The target is a cyclodeaminase/cyclohydrolase domain-containing protein from Euryarchaeota.

Target sequence: MNEGYLQILNSISSSKPTPGGGSVAALTLAHGHSLSVMVSRLTVNSDKWIDGHTVANNIISQSEKNISRCLTLANNDSSAFEGVMEAYRLPKDEEGSNIRSIAIRKATIEAAEAPLETMKFSLKFMHTLADLAKECNANALTDLASAAELGISACKMAEFNVRINIDHLSGDDIDSLQTASQNLLTECNQVMSEITQLYTNRLGW

Starting nanobody, numbered sequentially along the chain: QLQLVESGGGLVQAGGSMRLSCAASRNIRINIMGWHRQAPGKQRELVAKIVFYFTDYADSVKGRFTISRDNTKNTVYLQMNSLKVEDTAVYYCAAEDALEPKDYWGQGTQVTVSS

Structure prediction before any mutation:
């Protein structure tokens, strides 16, 4: 365990730009999912929490797929950034040509779309946590709260990476990306507030 | 319109060091930034370029010159070490637009390396 995880941390801490904040956002979401699975297993292992068994069993049954998707999102984020660098390496456009300029714009948009997918998956995760928070094993509520913090942080970090890729671009496609990311962030914050109310009420905080 | 202003040139003895600065009138985060030089009677040549974390150097300056940038100050630097008389030239800051095939140039700053 420690050797494999240290290798990931060394990669993140290197002087190379990838994996960076967008990839880390997706890995953060993977950690959130792992905690939600822990909470779910603690819920299904006790008949005291039978009302939470349905949502918890669904989380467990989807866990391998969902964690794998987070890892794919992290890889896609790094690959999209490398795609931008490859576009910049294309030959300088000759007078009357815009081959490199078009490739750079396209790659930059793709580099914004990668973290946007992380935001979408973060929102789905946050909704799942809200359902779990209602009936999960109360002894695991702080682990659920931690999962929620990781989910909202993943959404926020991914939004930074959408914004930085499109802040110098314009067009209807850019406007659509900006609107989609802001709506996702707003929705994630709303769900976070709901989750926070649920676990604070159940904990007596 | 992007405007570029070089500074930091002057007279330096061979073996010495000098740092050039290029102040941009707006954000240059996505631009390909570069330094070129032109000695009297010679063609202008690329010295160094930078985009994000990638740098590229002319063979004649590798290991001696370092290009860097500070996007918060919209400024590009050229650190020149182990200067040689043949480094004497007017040094120009240049920007290539990422979104249009368009170049921007500064007015140049003179670097003179004396023996």
């Amino acid at each position: 365990m420690n050797e494999g995880y240290l290798q990931i941390l060394n990669s993140i801490s290197s002087s190379k730009p990838t994996p960076g904040g967008g990839s880390v956002a997706a890995l953060t979401l993977a950690h959130g999912h792992s905690l939600s699975v822990m909470v779910s297993r603690l819920t299904v292992n006790s008949d005291k929490w039978i009302d939470g068994h349905t949502v918890a069993n669904n989380i467990i049954s989807q866990s391998e797929k969902n964690i794998s998707r987070c890892l794919t999102l992290a890889n896609n984020d790094s690959s999209a950034f490398e795609g931008v660098m490859e576009a910049y390496r294309l030959p300088k456009d000759e007078e009357g040509s815009n081959i490199r300029s078009i490739a750079i714009r396209k790659a930059t948009i793709e580099a914004a779309e990668a973290p946007l997918e992380t935001m979408k998956f973060s929102l789905k995760f946050m909704h799942t946590l809200a359902d779990l928070a209602k009936e999960c094993n109360a002894n695991a509520l702080t682990d659920l709260a931690s999962a929620a913090e990781l989910g909202i942080s993943a959404c926020k970090m991914a939004e930074f990476n959408v914004r930085i890729n499109i802040d110098h671009l314009s067009g209807d496609d850019i406007d659509s990306l900006q609107t989609a990311s802001q709506n996702l962030l707003t929705e994630c914050n709303q769900v976070m507030s709901e989750i926070t109310q649920l676990y604070t009420n159940r904990l007596g905080w | 319109q992007l405007q570029l202003v070089e500074s930091g040139g002057g007279l330096v003895q061979a073996g010495g060091s000098m740092r050039l600065s290029c102040a941009a009138s707006r954000n240059i985060r996505i631009n390909i930034m570069g330094w070129h030089r032109q000695a009297p009677g010679k063609q202008r040549e690329l010295v160094a370029k930078i985009v994000f974390y990638f740098t590229d150097y002319a063979d004649s300056v590798k290991g001696r010159f370092t290009i860097s940038r500070d996007n918060t100050k919209n400024t590009v630097y050229l650190q020149m070490n182990s200067l040689k008389v043949e480094d004497t030239a007017v040094y120009y800051c240049a920007a290539e637009d990422a979104l249009e095939p368009k170049d921007y140039w500064g007015q140049g700053t003179q670097v003179t390396v004396s023996s």

Every structure and binding effect described here is computed rather than measured.

## Trial 1: Position 96

Problem: What does p.Glu96Trp, in the binder's CDR3, do?

Solution: Predicted binding is far weaker. Glu96 rests against target Lys92 and forms a salt bridge with target Arg100, whereas the tryptophan variant cannot be placed reliably. A bulky, neutral ring probably suits this positive patch poorly.

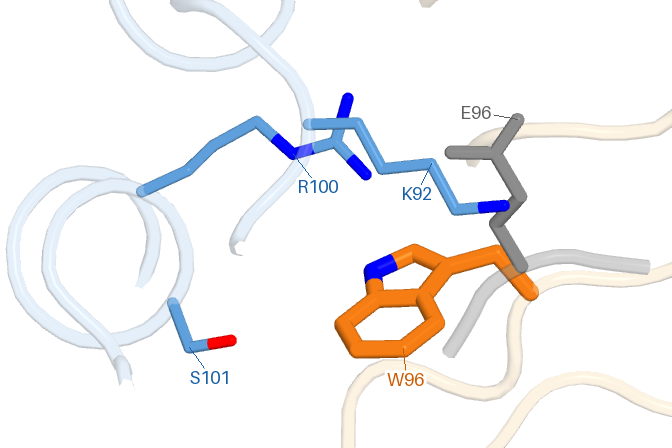
Mutation p.Glu96Trp laid onto the earlier pose, with the old side chain gray, the new one orange, and target Lys92, Arg100 and Ser101 blue. Here and below, any dashes link polar atoms that lie close in one sampled model; the text counts only contacts that most of the models share.

## Trial 2: Position 101

Problem: How does p.Pro101Asn, also in CDR3, fare?

Solution: It comes out ahead in the prediction and becomes the parent. Proline only grazes the target, while asparagine's amide hydrogen-bonds to target Asp93, Asn98 and the Ser97 backbone, plausibly explaining the gain. Elsewhere, binder Asn31 replaces Ile30 in bonding to target Tyr88, Phe52 reaches target Phe81, and Arg29 releases target Ile164.

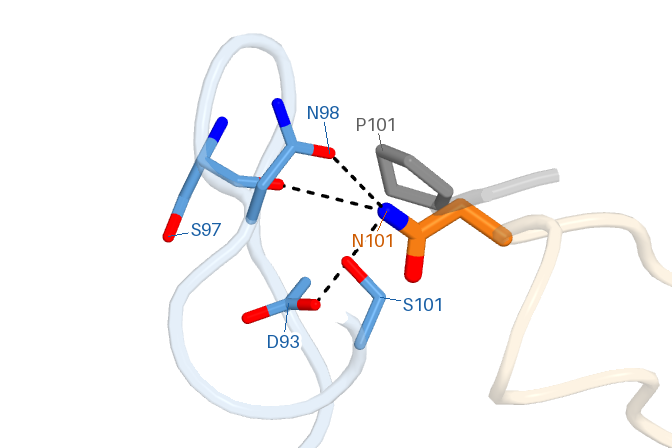
Mutation p.Pro101Asn beside target Asp93, Ser97, Asn98 and Ser101.

## Trial 3: Position 99

Problem: What follows when p.Leu99Val shortens a CDR3 side chain?

Solution: The variant is less likely to bind, by the model. Leu99 lies against Ile104 and Arg105 on a target helix, which valine seems too short to engage. Binder Asn101 also loses its bonds to target Asp93 and Ser97.

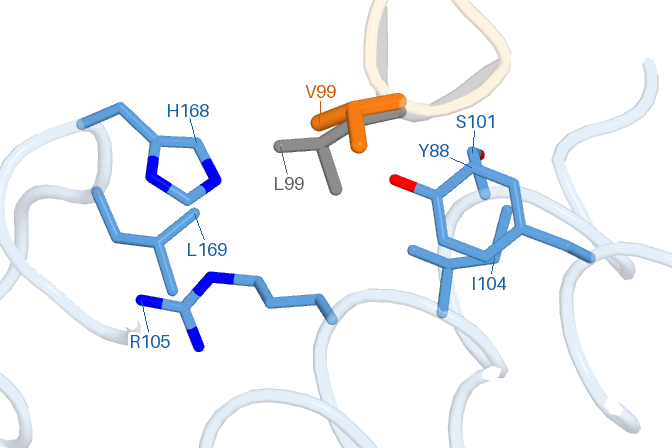
Mutation p.Leu99Val near target Ile104, Arg105 and Leu169.

## Trial 4: Position 98

Problem: Next door, how does p.Ala98Lys compare with the parent?

Solution: It is predicted to be strongly deleterious. Ala98 tucks against target Tyr88 and Arg100, and with lysine no dependable binding arrangement emerges. The long side chain may be crowded, and repelled by that arginine.

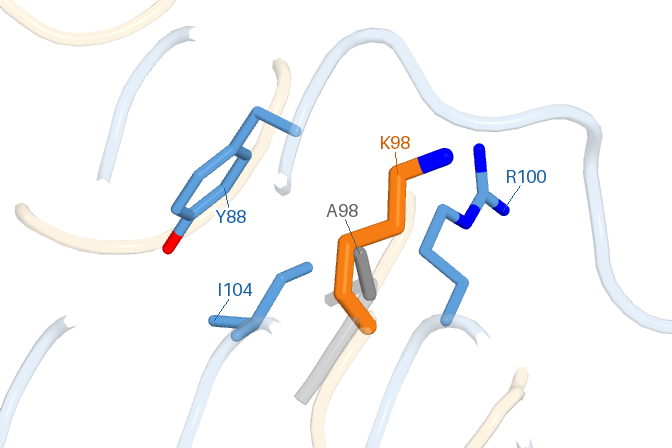
Mutation p.Ala98Lys with target Tyr88, Arg100 and Ile104.

## Trial 5: Position 31

Problem: In CDR1, p.Asn31Leu exchanges an amide for a hydrocarbon. What happens?

Solution: Predicted binding is stronger, and the mutation is carried forward. Asn31 hydrogen-bonds to target Tyr88, but Leu31 makes no lasting contact, so the benefit is probably indirect. The binder's Ile30 backbone regains its bond to that tyrosine, and Arg29 returns to target Ile164, although some packing against target Phe81, Met85 and Tyr88 is lost.

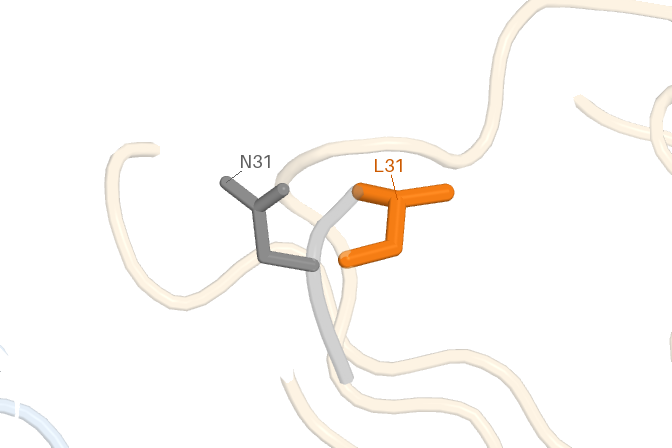
Mutation p.Asn31Leu, with the old binder laid onto the new pose and no target residue close enough to draw.

## Trial 6: Position 51

Problem: What does the extra carbon of p.Val51Ile do in CDR2?

Solution: It is predicted to be neutral, so valine stays. Both residues touch target Tyr88. Isoleucine also reaches target Met85, and binder Ala98 settles back against the tyrosine, but added contact need not bring an advantage.

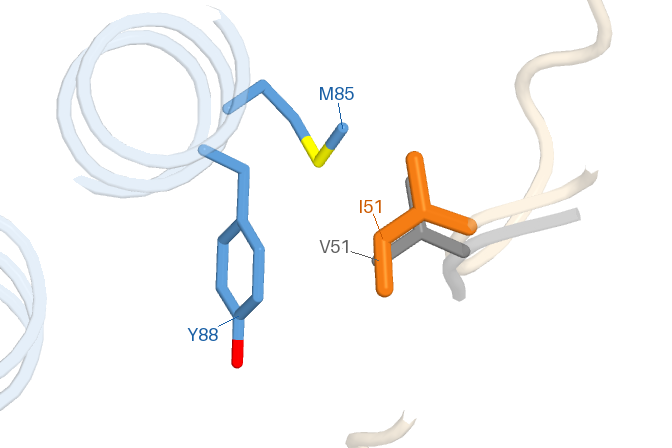
Mutation p.Val51Ile beside target Met85 and Tyr88.

## Trial 7: Position 29

Problem: How does the interface respond to p.Arg29His in CDR1?

Solution: The variant comes out behind in the prediction. Arg29 forms a salt bridge with target Asp167, leans on target Ile164 and hydrogen-bonds to its backbone. Histidine keeps none of this, presumably because it is shorter and mostly uncharged.

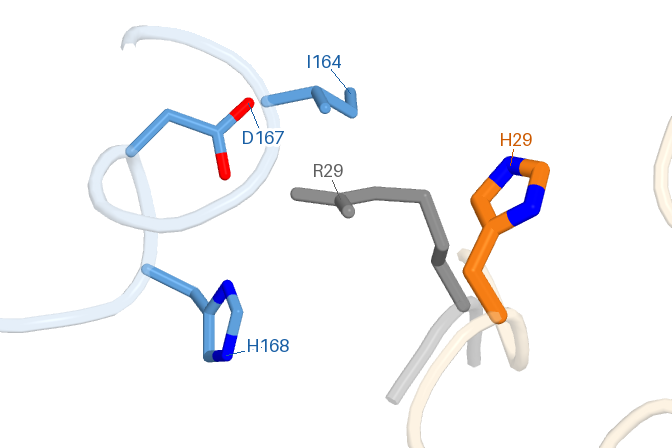
Mutation p.Arg29His near target Ile164, Asp167 and His168.

## Trial 8: Position 52

Problem: In CDR2, p.Phe52Tyr adds a hydroxyl. With what effect?

Solution: Predicted binding is about the same, and the parent keeps phenylalanine. Either ring lies against target Met85 and Tyr88, suggesting that the aromatic surface does the work.

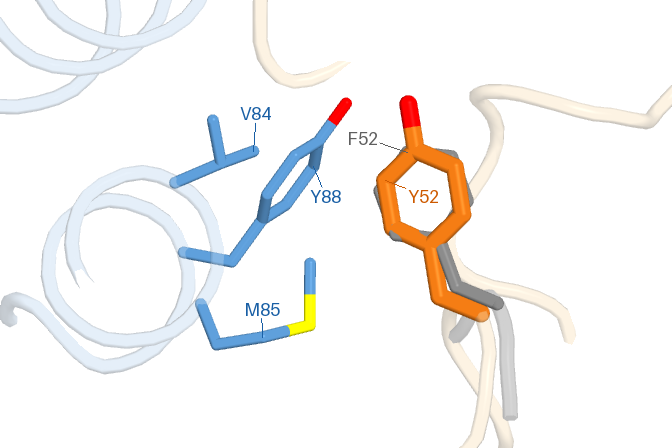
Mutation p.Phe52Tyr with target Val84, Met85 and Tyr88.

## Trial 9: Position 96

Problem: What does p.Glu96Trp do in a parent carrying Leu31 and Asn101?

Solution: By the model, this variant is far less likely to bind. Glutamate pairs with target Arg100 and touches target Lys92, while tryptophan again leaves the complex without a trustworthy placement. The gains elsewhere apparently cannot cover for the lost charge pair.

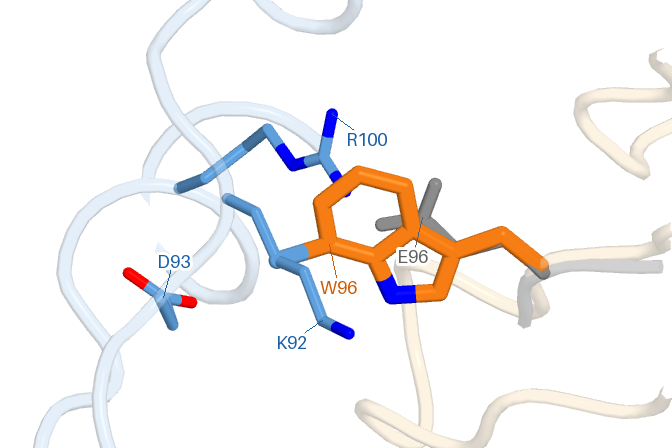
Mutation p.Glu96Trp beside target Lys92, Asp93 and Arg100.

## Trial 10: Position 98

Problem: How does an aromatic ring, introduced by p.Ala98Tyr, fare?

Solution: It comes out far behind in the prediction. Ala98 only brushes the target in this parent. Tyrosine presses against target Tyr88, Ser101 and Ile104, and its backbone bonds to that serine. However, binder Leu99 loses target Ile104 and Arg105, and Asn101 loses its bond to target Asp93. As with lysine, bulk seems to disturb the loop's fit.

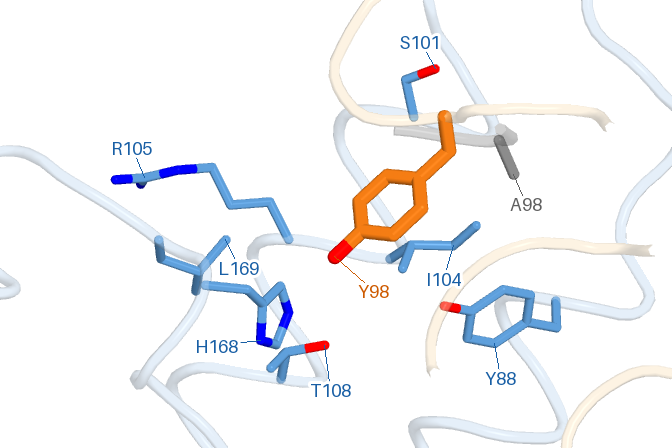
Mutation p.Ala98Tyr among target Tyr88, Ser101, Ile104 and Arg105.

## Trial 11: Position 54

Problem: What happens when p.Phe54Glu puts a negative charge in CDR2?

Solution: The mutation is predicted to be beneficial and joins the parent. Glutamate keeps phenylalanine's contact with target Met85 and adds a salt bridge to Arg89, one turn along the target helix. That pairing is the likely source of the gain.

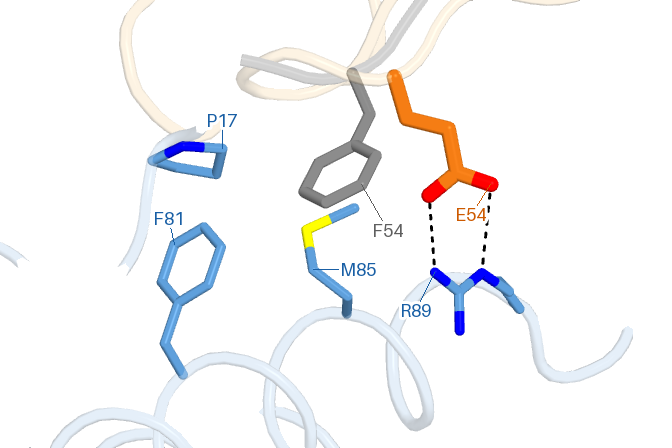
Mutation p.Phe54Glu with target Pro17, Phe81, Met85 and Arg89.

## Trial 12: Position 96

Problem: With Glu54 in the binder, how does p.Glu96Trp compare?

Solution: Predicted binding is much weaker. This time tryptophan does lie against target Lys92 and Arg100, but the salt bridge is gone, and binder Asn101 lets go of target Asp93 and Ser97. Touching these basic residues appears a poor substitute for complementing their charge.

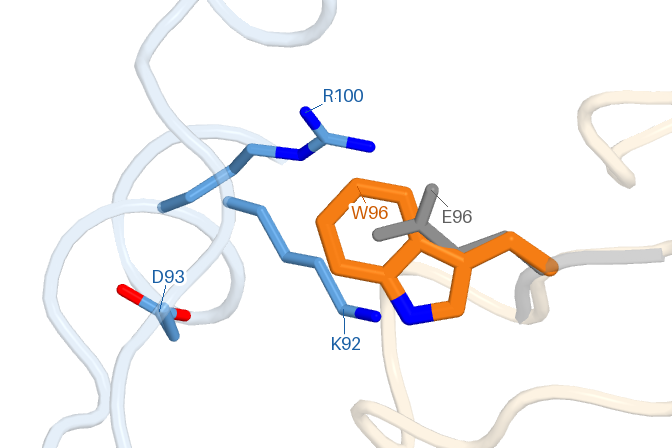
Mutation p.Glu96Trp near target Lys92, Asp93 and Arg100.

## Trial 13: Position 99

Problem: What is the effect of p.Leu99Lys in CDR3?

Solution: It is predicted to be deleterious. Leucine now nestles against target Ile104, Arg105 and Leu169, whereas lysine merely skims the surface. A largely hydrophobic patch bordered by arginine probably offers little to a positive charge.

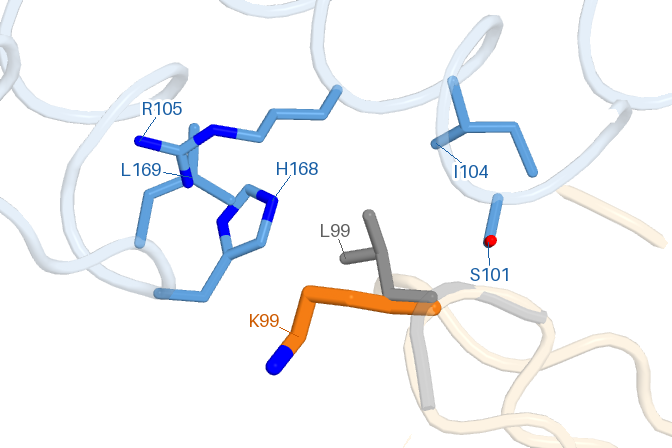
Mutation p.Leu99Lys beside target Ile104, Arg105 and Leu169.

## Trial 14: Position 52

Problem: How does p.Phe52Asn, trading a ring for an amide, fare?

Solution: The model makes this variant less likely to bind. Asparagine keeps phenylalanine's contact with target Met85 but loses target Tyr88. Binder Ala98 picks up contact with that tyrosine, apparently without making up the difference.

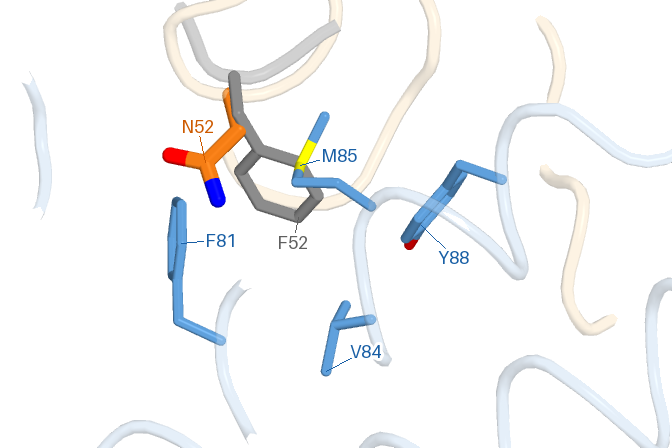
Mutation p.Phe52Asn with target Phe81, Val84, Met85 and Tyr88.

## Trial 15: Position 52

Problem: What about a branched side chain there, with p.Phe52Thr?

Solution: Predicted binding is weaker than the parent's. Threonine also holds target Met85 and misses target Tyr88. Together with the tyrosine and asparagine variants, this suggests that a large ring helps by spanning the gap between them.

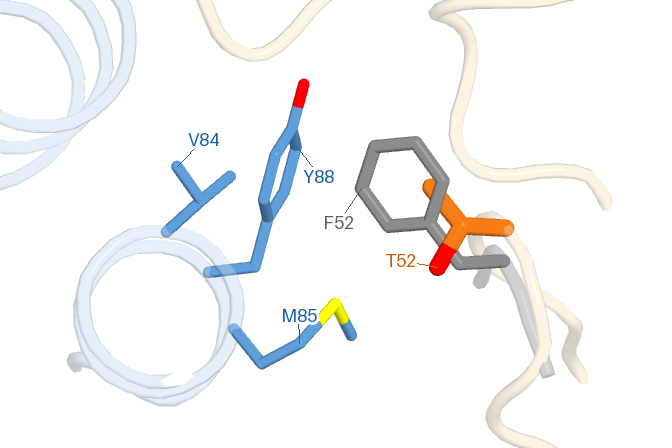
Mutation p.Phe52Thr near target Val84, Met85 and Tyr88.

## Trial 16: Position 29

Problem: What follows when p.Arg29Gly removes a CDR1 side chain?

Solution: The mutation is predicted to be deleterious. Arginine's links to target Ile164 and Asp167 vanish, and glycine offers no stable replacement. Their loss probably accounts for the result.

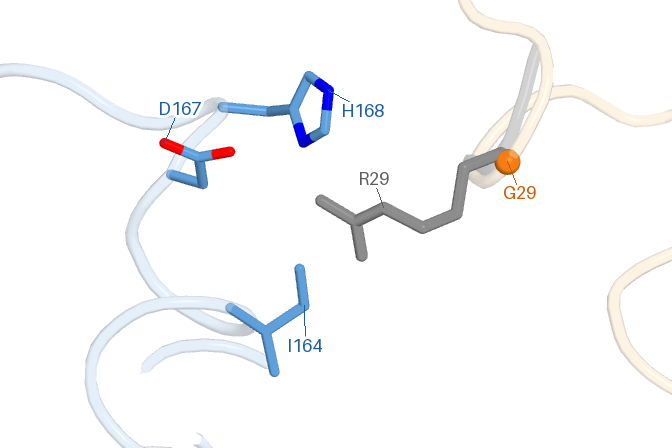
Mutation p.Arg29Gly beside target Ile164, Asp167 and His168.

## Trial 17: Position 29

Problem: And how does a large aromatic residue, from p.Arg29Trp, compare?

Solution: In the prediction it comes out behind the parent. Tryptophan gives up target Ile164 and Asp167 and finds no steady partner. Size alone seems insufficient, and arginine's charge and flexible reach are probably what count.

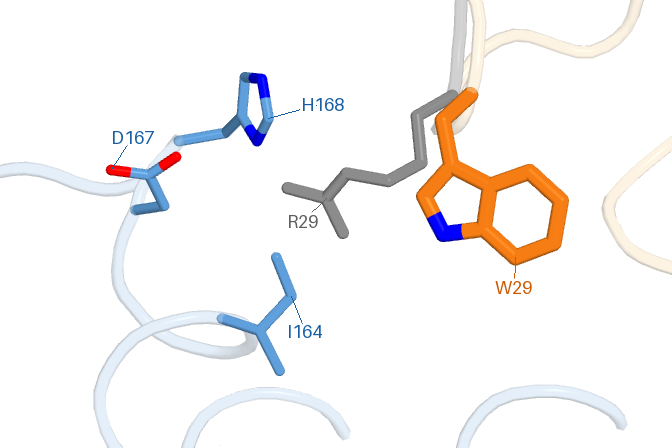
Mutation p.Arg29Trp with target Ile164, Asp167 and His168.

## Trial 18: Position 54

Problem: What does p.Glu54Tyr do in CDR2?

Solution: Predicted binding is weaker, so glutamate stays. Tyrosine keeps target Met85 and reaches target Pro17, but forfeits the salt bridge to target Arg89. As with phenylalanine, ring packing appears to be worth less here than the charge pair.

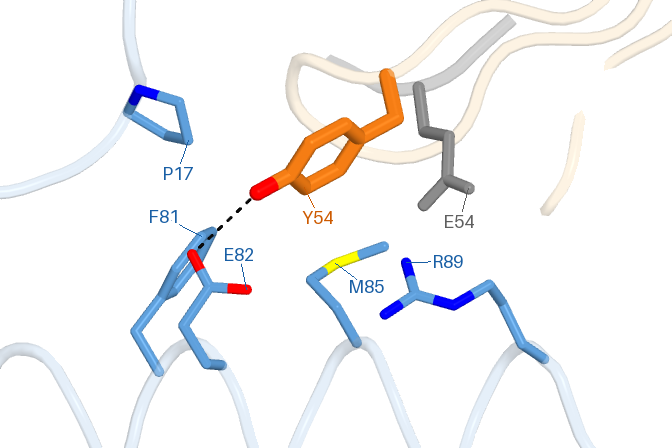
Mutation p.Glu54Tyr near target Pro17, Met85 and Arg89.

## What the predictions favor

The best design carries p.Asn31Leu, p.Phe54Glu and p.Pro101Asn. It comes out far ahead of the start in the prediction, with a confidently modelled interface.

Final sequence: QLQLVESGGGLVQAGGSMRLSCAASRNIRILIMGWHRQAPGKQRELVAKIVFYETDYADSVKGRFTISRDNTKNTVYLQMNSLKVEDTAVYYCAAEDALENKDYWGQGTQVTVSS

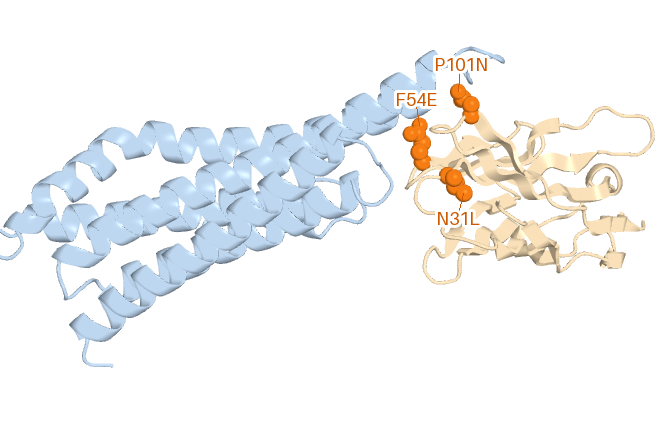
The whole final complex, with the target pale blue, the binder pale orange and the side chains that differ from the start as orange spheres.

Against this target, the predictions favor matched charges: binder Glu96 with target Arg100, Glu54 with target Arg89, and Arg29 with target Asp167. Binder Asp103 also pairs with target Lys92, though no trial tests it.

They also favor an aromatic ring at binder position 52 across target Met85 and Tyr88, with valine or isoleucine at 51, and leucine at 99 against target Ile104, Arg105 and Leu169. Asparagine at binder position 101 supplies hydrogen bonds around target Asp93, while leucine at 31 seems to help indirectly.

The changes to avoid most, by the model, are tryptophan at binder position 96 and large side chains in place of Ala98. Replacing Arg29 or Glu54, shortening or charging Leu99, and putting a small polar residue at 52 carry smaller but clear predicted costs.